The target is a putative pterin-4-alpha-carbinolamine dehydratase from Geodermatophilaceae, possibly just one domain of the protein. The site is a face of beta strands, bordered by loops and an arginine-rich helix.

Target sequence: MGAAEVAAALAGLPAWQGDEHGISRSRRFPSMLAAAEAVVEIAAEADEMDHHPDVDLRYRTMHVGLTTHDVGGVTELDLRLAREIDRVLGEDQGPRALDRTDEQRTRARRPPAQPGSGA

The starting design was a helical minibinder of 91 residues: SKEEEAFRKLLENIKEDLEKAIKVVEELKEKLKKGGASSFTVNFASSAIKELKQLKELVEYMLENGAGDKETAEEIKEDKKEIMNIAEPLA

Modelled complex:
């Protein structure tokens, strides 16, 4: 795809950056194990599409790159896989939001309310 | 108060460290490009720069609004250190 087409596509892929030669996304995970589990899920999607990313996993940070090597640039297959990877990884929220992240973690640790007697 | 001023100074120091880190990775990215590194590797350096800039924006938000706490500031320092440990070996 040409540079203008890739730039237009990237407007719909806010977690991704790059140009007509390749697009990429990074994410830092809560742990190395969480990052590795996400790589497994991405690999499953890639195998199903028969189209695969480049993946670099450094500690708990994953960097994913997409290009179609025999074309020498980004194709529609790369864009489709980017959308599947977004489903696996979720939205990039950037660095942690103040207070709201801490409140969410606090709420997640509360025990669930016990239902009444079931009989 | 003295505690608010001390925290503000801590945030300003973290911001300065982030600015220096951004410059380091920007220079590293340029070296990667000159050395013929793949777009994948160059983009990884770009992602590190983006994340450092997002940390700097968070610190700026905290300074502008009198927000945040020492724990958040320490998390930002650790995040910056981790980003640099990943980015510097790319060269």
């Amino acid at each position: 795809m040409g540079a203008a087409e890739v730039a237009a596509a990237l407007a719909g892929l806010p977690a991704w950056q790059g140009d007509e030669h390749g697009i990429s996304r990074s994410r830092r995970f809560p742990s190395m194990l969480a990052a590795a589990e996400a790589v497994v899920e991405i690999a499953a999607e890639a195998d199903e599409m028969d189209h695969h990313p480049d993946v670099d996993l450094r500690y708990r940070t994953m960097h994913v790159g997409l290009t179609t090597h025999d074309v020498g640039g980004v194709t529609e297959l790369d864009l489709r896989l980017a959308r599947e990877i977004d489903r696996v990884l979720g939205e990039d929220q950037g660095p942690r939001a103040l207070d709201r992240t801490d409140e969410q973690r606090t709420r997640a640790r509360r025990p669930p309310a016990q239902p009444g007697s079931g009989a | 108060s003295k505690e608010e001023e001390a925290f503000r100074k801590l945030l300003e120091n973290i911001k300065e460290d982030l600015e220096k880190a951004i410059k380091v990775v920007e220079e590293l990215k340029e070296k990667l490009k000159k050395g013929g590194a793949s777009s994948f590797t160059v983009n990884f350096a770009s992602s590190a720069i983006k994340e450092l800039k997002q940390l700097k924006e968070l610190v700026e938000y905290m300074l502008e609004n009198g927000a945040g706490d020492k724990e958040t500031a320490e998390e930002i320092k650790e995040d910056k250190k981790e980003i640099m440990n990943i980015a510097e070996p790319l060269a």

All structures and binding effects described here came from computer prediction, and none were measured in a lab.

In the starting model, Phe40 and Phe44 of the binder's second helix lay against the target's strands, with Ile86 of its third helix alongside. The binder's Glu51 and Asp79 formed salt bridges with target Arg28, and its Glu82 paired with target Arg60. Each round was compared with the working design, meaning the best one up to that point.

## Round 1: E82W

Once E82W was introduced, the design became a much weaker predicted binder. The binder's Glu82 had rested against target Tyr59 and Arg60, offering the arginine an opposite charge. With tryptophan, no reliable binding arrangement emerged. Losing the salt bridge was a plausible cause, though the added bulk could also have mattered. The starting design was kept.

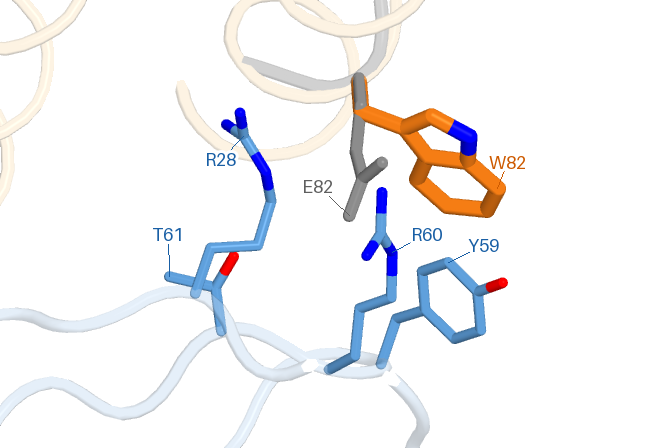
E82W laid onto the earlier pose, with the old side chain gray, the new one orange, and target Arg28, Tyr59, Arg60 and Thr61 blue. Only one of the repeated predictions is pictured each time, with dashes for its possible hydrogen bonds; the text goes by what most predictions agree on, which may be fewer bonds.

## Round 2: E51I

With E51I on the binder, predicted affinity decreased sharply relative to the working design. Glu51, on the binder's second helix, had formed a salt bridge with target Arg28, which the nonpolar isoleucine could not do. The variant could not be placed on the target with confidence, so that explanation remained an inference. The swap was dropped.

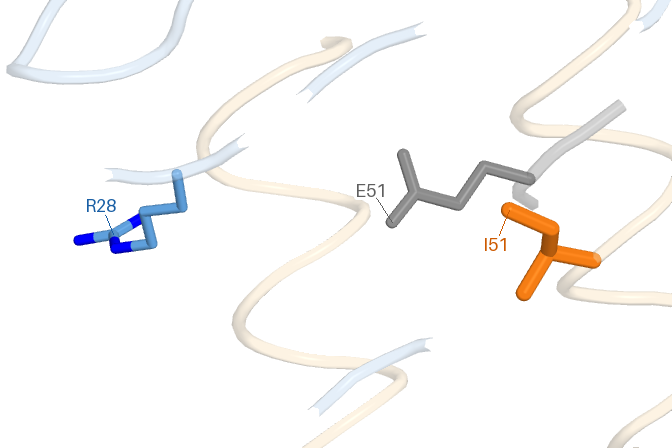
E51I beside target Arg28.

## Round 3: F40H and D79V

Under F40H and D79V, computed affinity moved far downward. The binder's Phe40 had covered target Asp54, Val55 and Asp56 on one strand and His63, Val64 and Gly65 on another, while its Asp79 had paired with target Arg28. Histidine brought a smaller, more polar ring, and valine removed a charge. No dependable pose resulted, and the blame could not be divided between the swaps. Neither was kept.

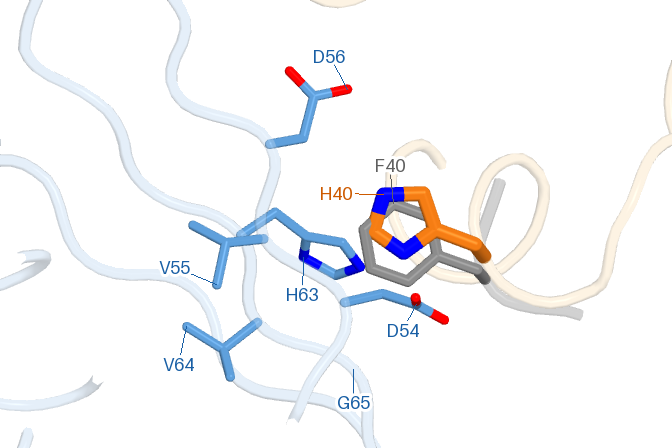
F40H laid onto the earlier pose, with target Asp54 to Asp56 and His63 to Gly65.

## Round 4: N43S

Once N43S was introduced, the design became a tighter binder in the prediction. Asn43, on the binder's second helix, had only grazed target Gln17, Gly18, Gly22, Ser24 and His63. Serine made hydrogen bonds to target Ser24 and His63, probably because its shorter side chain put a hydroxyl at a suitable distance.

Elsewhere, binder Leu58 gained contact with target Arg105, and binder Phe40 lost its backbone hydrogen bond to target His63. N43S went into the working design.

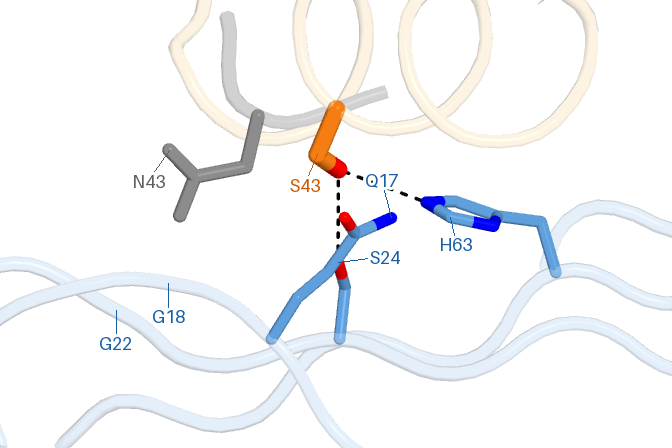
N43S among target Gln17, Gly18, Gly22, Ser24 and His63.

## Round 5: S43T

With S43T on the binder, modelled affinity fell far below that of the working design. Threonine kept serine's hydrogen bonds to target Ser24 and His63 and added contact with target Gln17. Binder Phe40 regained its backbone hydrogen bond but lost touch with target Val55, and binder Asp79 gained a salt bridge to target Arg60.

The extra methyl group may have disturbed nearby packing, but the contacts did not readily explain so large a drop. Serine stayed.

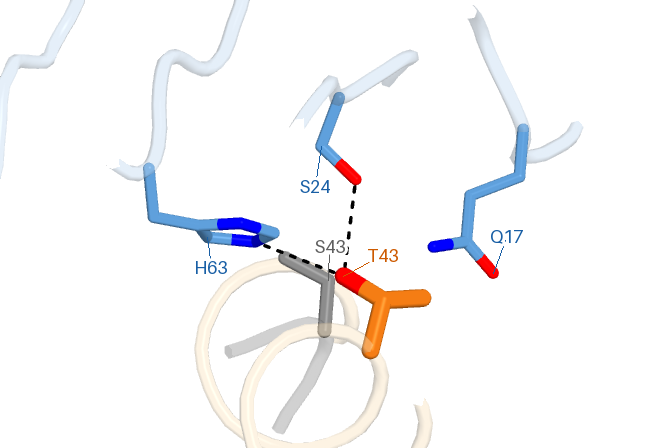
S43T with target Gln17, Ser24 and His63.

## Round 6: F40M

Under F40M, predicted affinity moved steeply downward. The binder's Phe40 had spanned two target strands, whereas the methionine variant found no convincing pose. Methionine is hydrophobic but flexible and has no flat face, which suggested that this patch needed the ring's shape as well as its greasiness. The swap was discarded.

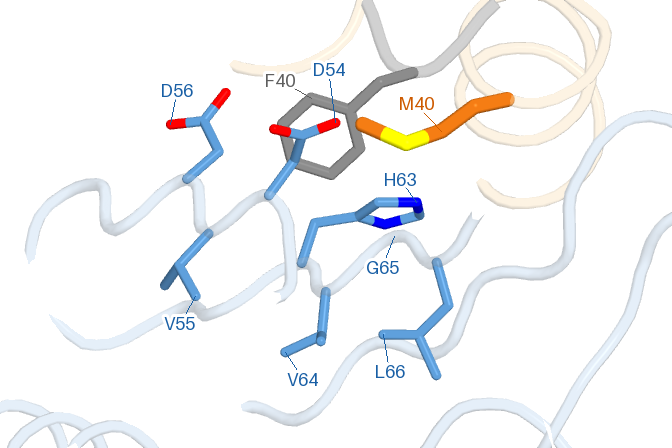
F40M with target Asp54 to Asp56 and His63 to Leu66.

## Round 7: S47W

Once S47W was introduced, the design was predicted to bind about as tightly as before. Ser47, on the binder's second helix, had hydrogen bonded to target Ser26, and tryptophan instead leaned on target Ser26 and Thr61. The binder shifted, separating its Leu58 from target Gln104 and its Met62 and Gly68 from target Ala108. There was evidently room for a large ring, with gains and losses perhaps cancelling. The swap was not adopted.

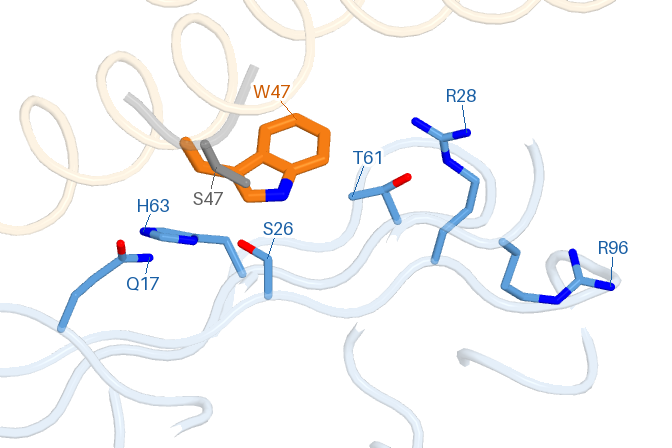
S47W with nearby target residues, including Ser26, Arg28 and Thr61.

## Round 8: F40L

With F40L on the binder, expected affinity decreased greatly. The broad contact between binder Phe40 and the target's strands gave way to an uncertain placement. Leucine is branched and smaller than phenylalanine, so it probably could not cover the same surface, much as with methionine. The working design kept its phenylalanine.

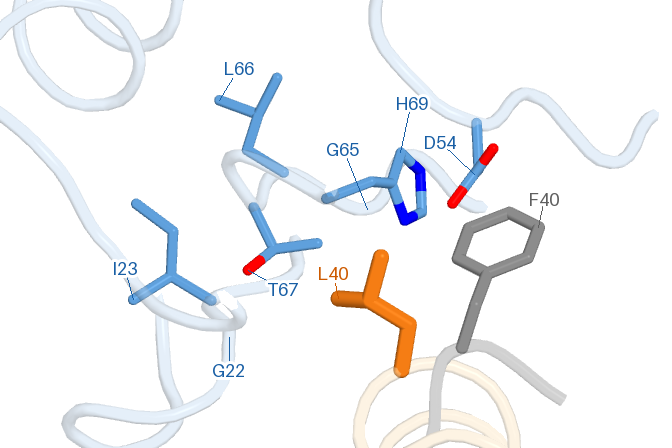
F40L with target residues including Gly22, Ile23, Asp54, Gly65 and His69.

## Round 9: L90E

Under L90E, computed affinity moved a long way down. Leu90, near the end of the binder's third helix, had only brushed target Arg58, and glutamate made no lasting contact despite its complementary charge.

The pose shifted. Binder Phe44 lost target Thr61, while contacts along the target's helix were rearranged, including a new salt bridge from binder Glu71 to target Arg100. Leucine may have supported the binder's own packing, but its slight target contact did not explain the loss. The swap was rejected.

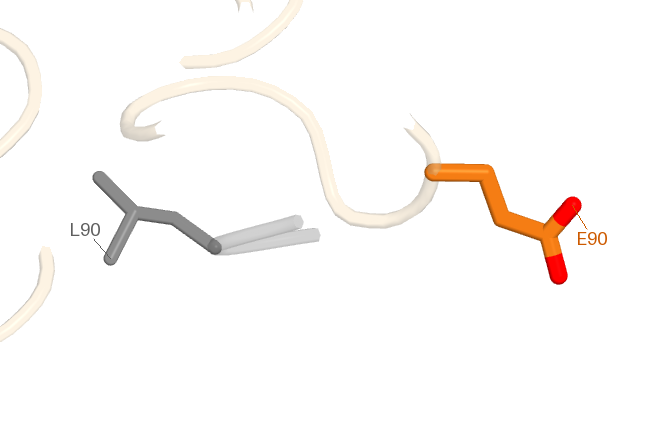
L90E, with the old binder laid onto the new pose and no target residue close enough to draw.

## Round 10: E82A

Once E82A was introduced, the design became a far weaker binder in the model. Alanine removed the charge and reach that binder Glu82 had used against target Tyr59 and Arg60, and no trustworthy pose remained. Since a small and a large replacement had both fared badly, the missing glutamate looked a likelier cause than crowding. Glutamate was retained.

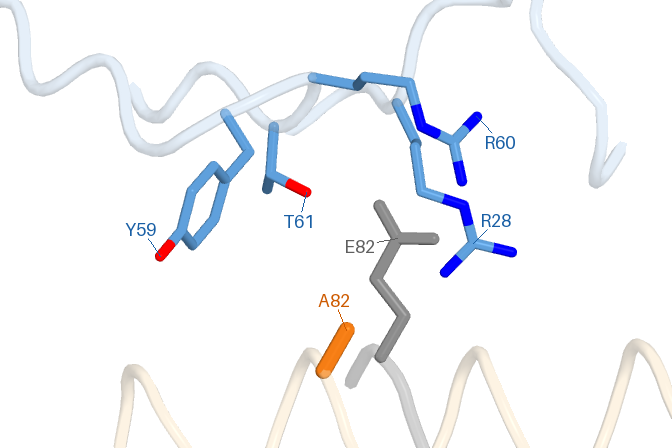
E82A with target Arg28, Tyr59, Arg60 and Thr61.

## Round 11: S43N and F44R

With S43N and F44R on the binder, predicted affinity decreased sharply. The restored asparagine bonded to the backbone of target Gly22, giving up serine's bonds to target Ser24 and His63. Binder Phe44 had lain across target Asp56, Arg58, Thr61 and His63. Arginine still touched target His63 and formed a salt bridge with target Asp56, but it brought a positive charge close to target Arg58, and the pose moved.

Charge repulsion, loss of the ring and the reversal of round 4 could all have contributed. Both swaps were dropped.

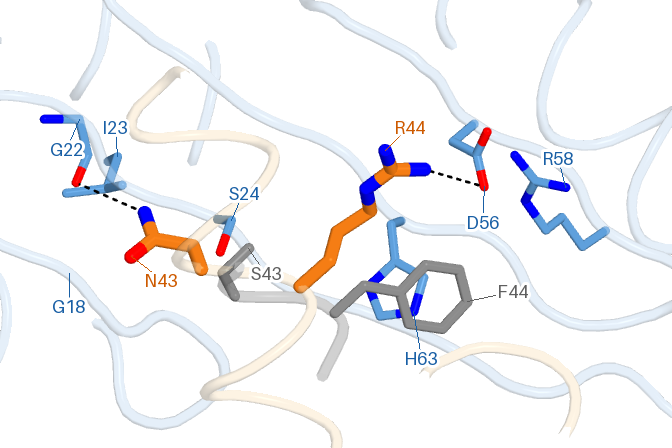
F44R and S43N with target residues including Gly22, Ser24, Asp56, Arg58 and His63.

## Round 12: F40I and E82A

Under F40I and E82A, modelled affinity moved far downward. The pair removed both the ring covering the target's strands and the salt bridge to target Arg60, leaving no well-defined complex. E82A had already been very damaging alone, so this round said little about isoleucine itself. The working design was unchanged.

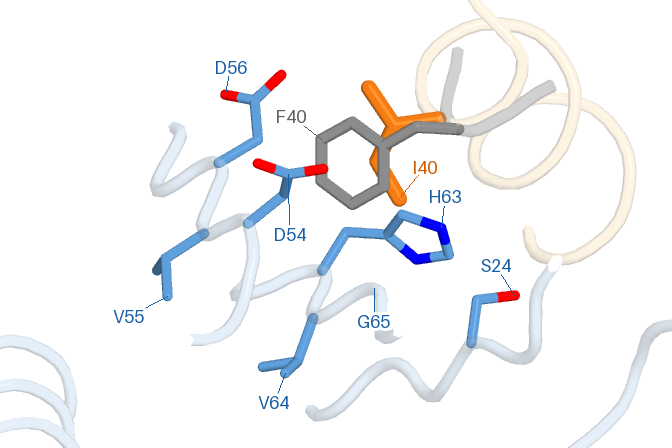
F40I laid onto the earlier pose, with target Ser24, Asp54 to Asp56 and His63 to Gly65.

## Round 13: Y61F

Once Y61F was introduced, predicted binding became neither appreciably tighter nor weaker. Tyr61, on the binder's second helix, had touched target Ala108 and Arg109, while phenylalanine settled against target Arg105. The shifted binder lost contacts with target Gln104 and Ala108 and gained others with target Pro95 and Leu98. The hydroxyl seemed dispensable, but removing it brought no advantage, and tyrosine stayed.

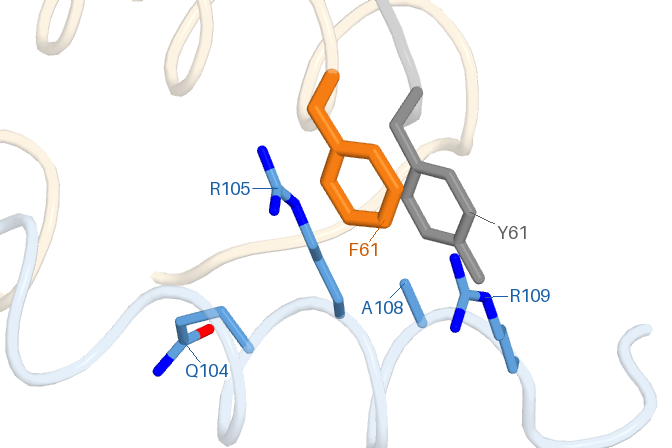
Y61F with target Gln104, Arg105, Ala108 and Arg109.

## Round 14: E75N

With E75N on the binder, computed affinity roughly matched that of the working design. Glu75, on the binder's third helix, had formed a salt bridge with target Arg107, whereas asparagine only skimmed target Arg96 and Ala97. The binder again shifted toward target Pro95 and Leu98, which may have compensated. This charge pair apparently mattered less than the one made by binder Glu82. The swap was not carried forward.

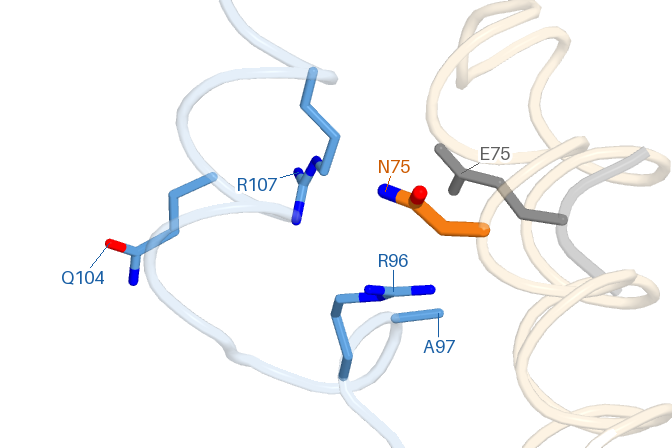
E75N with target Arg96, Ala97, Gln104 and Arg107.

## Round 15: L55M

Under L55M, expected affinity hardly moved. Leu55, on the binder's second helix, had made only glancing contact with target Gln104, and methionine had no consistent target partner. Exchanging similar hydrophobic side chains at the fringe of the interface presumably changed little. Leucine remained.

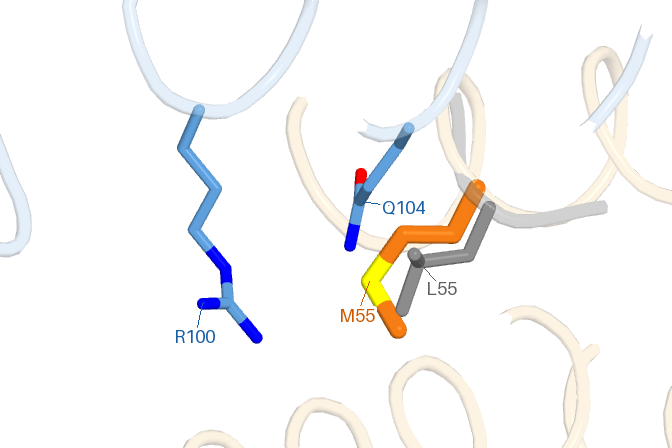
L55M with target Arg100 and Gln104.

## Round 16: S47Y and D79W

Once S47Y and D79W were introduced, the design became a tighter predicted binder. At binder position 47, a hydrogen bond to target Ser26 gave way to ring packing against target Ser26 and Thr61. Binder Asp79 had made a salt bridge to target Arg28 and a hydrogen bond to target Gln104, and tryptophan instead lay against target Arg28 and Arg96. An indole ring can interact favorably with arginine's flat, positive end, which may have helped.

As the pose shifted, binder Phe40 recovered its backbone hydrogen bond to target His63. Binder Glu51 lost its bridge to target Arg28, and binder Leu58 left target Gln104 and Arg105. Neither swap was tested alone, so the credit belonged to the pair. Both joined N43S in the working design.

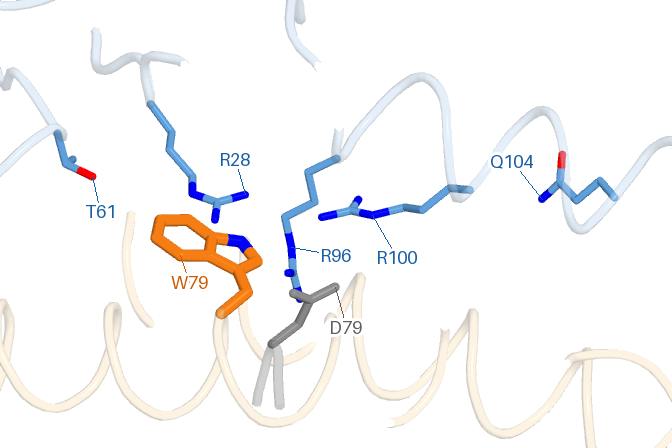
D79W with target Arg28, Thr61, Arg96, Arg100 and Gln104.

## Round 17: E4M and F40L

With E4M and F40L on the binder, predicted affinity fell far below that of the working design. Position 4, on the binder's first helix, had no stable target contact before or after. Binder Leu40 reached target Asp54, His63 and Val64 but lost the ring's contacts with target Val55, Asp56 and Gly65, along with the backbone hydrogen bond. The shifted pose added a salt bridge from binder Glu75 to target Arg107.

Given round 8, F40L was the likelier cause, although an effect of E4M could not be excluded. Neither was kept.

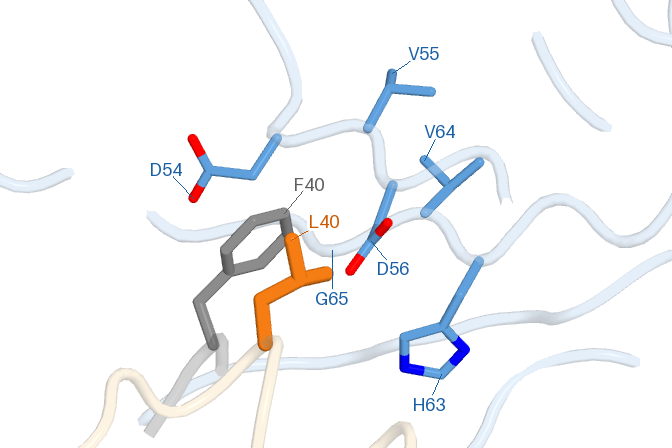
F40L with target Asp54 to Asp56 and His63 to Gly65.

## Round 18: A48L

Under A48L, computed affinity moved upward. Neither alanine nor leucine at this position on the binder's second helix held a steady contact with the target. The pose shifted and binder Tyr47 lost contact with target Thr61, so the contacts did not explain the gain. The larger side chain may have improved packing within the binder. The swap was kept.

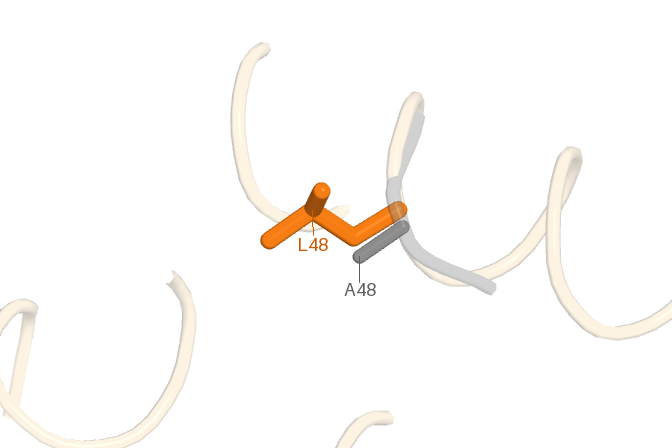
A48L, with no target residue close enough to draw.

## The resulting design

The best design overall carried N43S, S47Y, A48L and D79W, and was predicted to bind far better than the starting one.

Final sequence: SKEEEAFRKLLENIKEDLEKAIKVVEELKEKLKKGGASSFTVSFASYLIKELKQLKELVEYMLENGAGDKETAEEIKEWKKEIMNIAEPLA

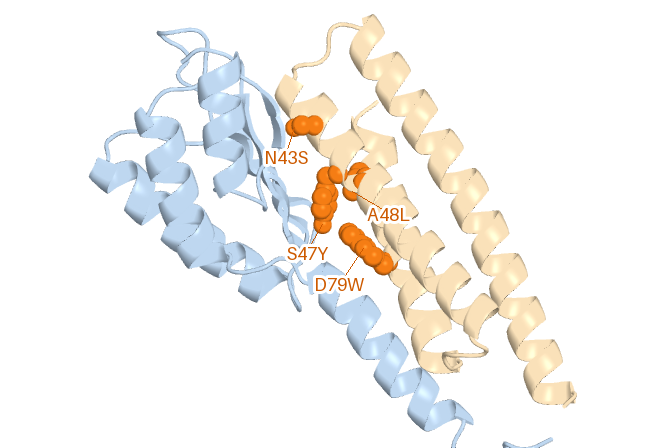
The whole final complex, with the target pale blue, the binder pale orange and the side chains that differ from the start as orange spheres.

## What this target wanted

The predictions favored an aromatic core against the target's strands. The clearest case was binder Phe40, where methionine and leucine were each very costly. The binder's Phe44 and Ile86 extended that packing over target Arg58 and Thr61, though neither was tested alone. At binder position 43, a small serine bonding to target Ser24 and His63 did better than asparagine or threonine.

Around that core, the models favored glutamate at binder position 82, which ended up paired with both Arg28 and Arg60 of the target. They also preferred the binder's Tyr47 and Trp79 as a pair, against target Ser26 and Arg28 respectively, and its Leu48 away from direct contact. Binder positions 55, 61 and 75 tolerated the swaps tried.

The predictions argued against giving up the ring at binder position 40, removing the acid at 82, or putting glutamate at 90. Isoleucine at binder position 51 was also disfavored, but that result came from the starting pose. In the final model, binder Glu51 had lost its salt bridge and sat near the like-charged Asp92 of the target, so its value there remained untested.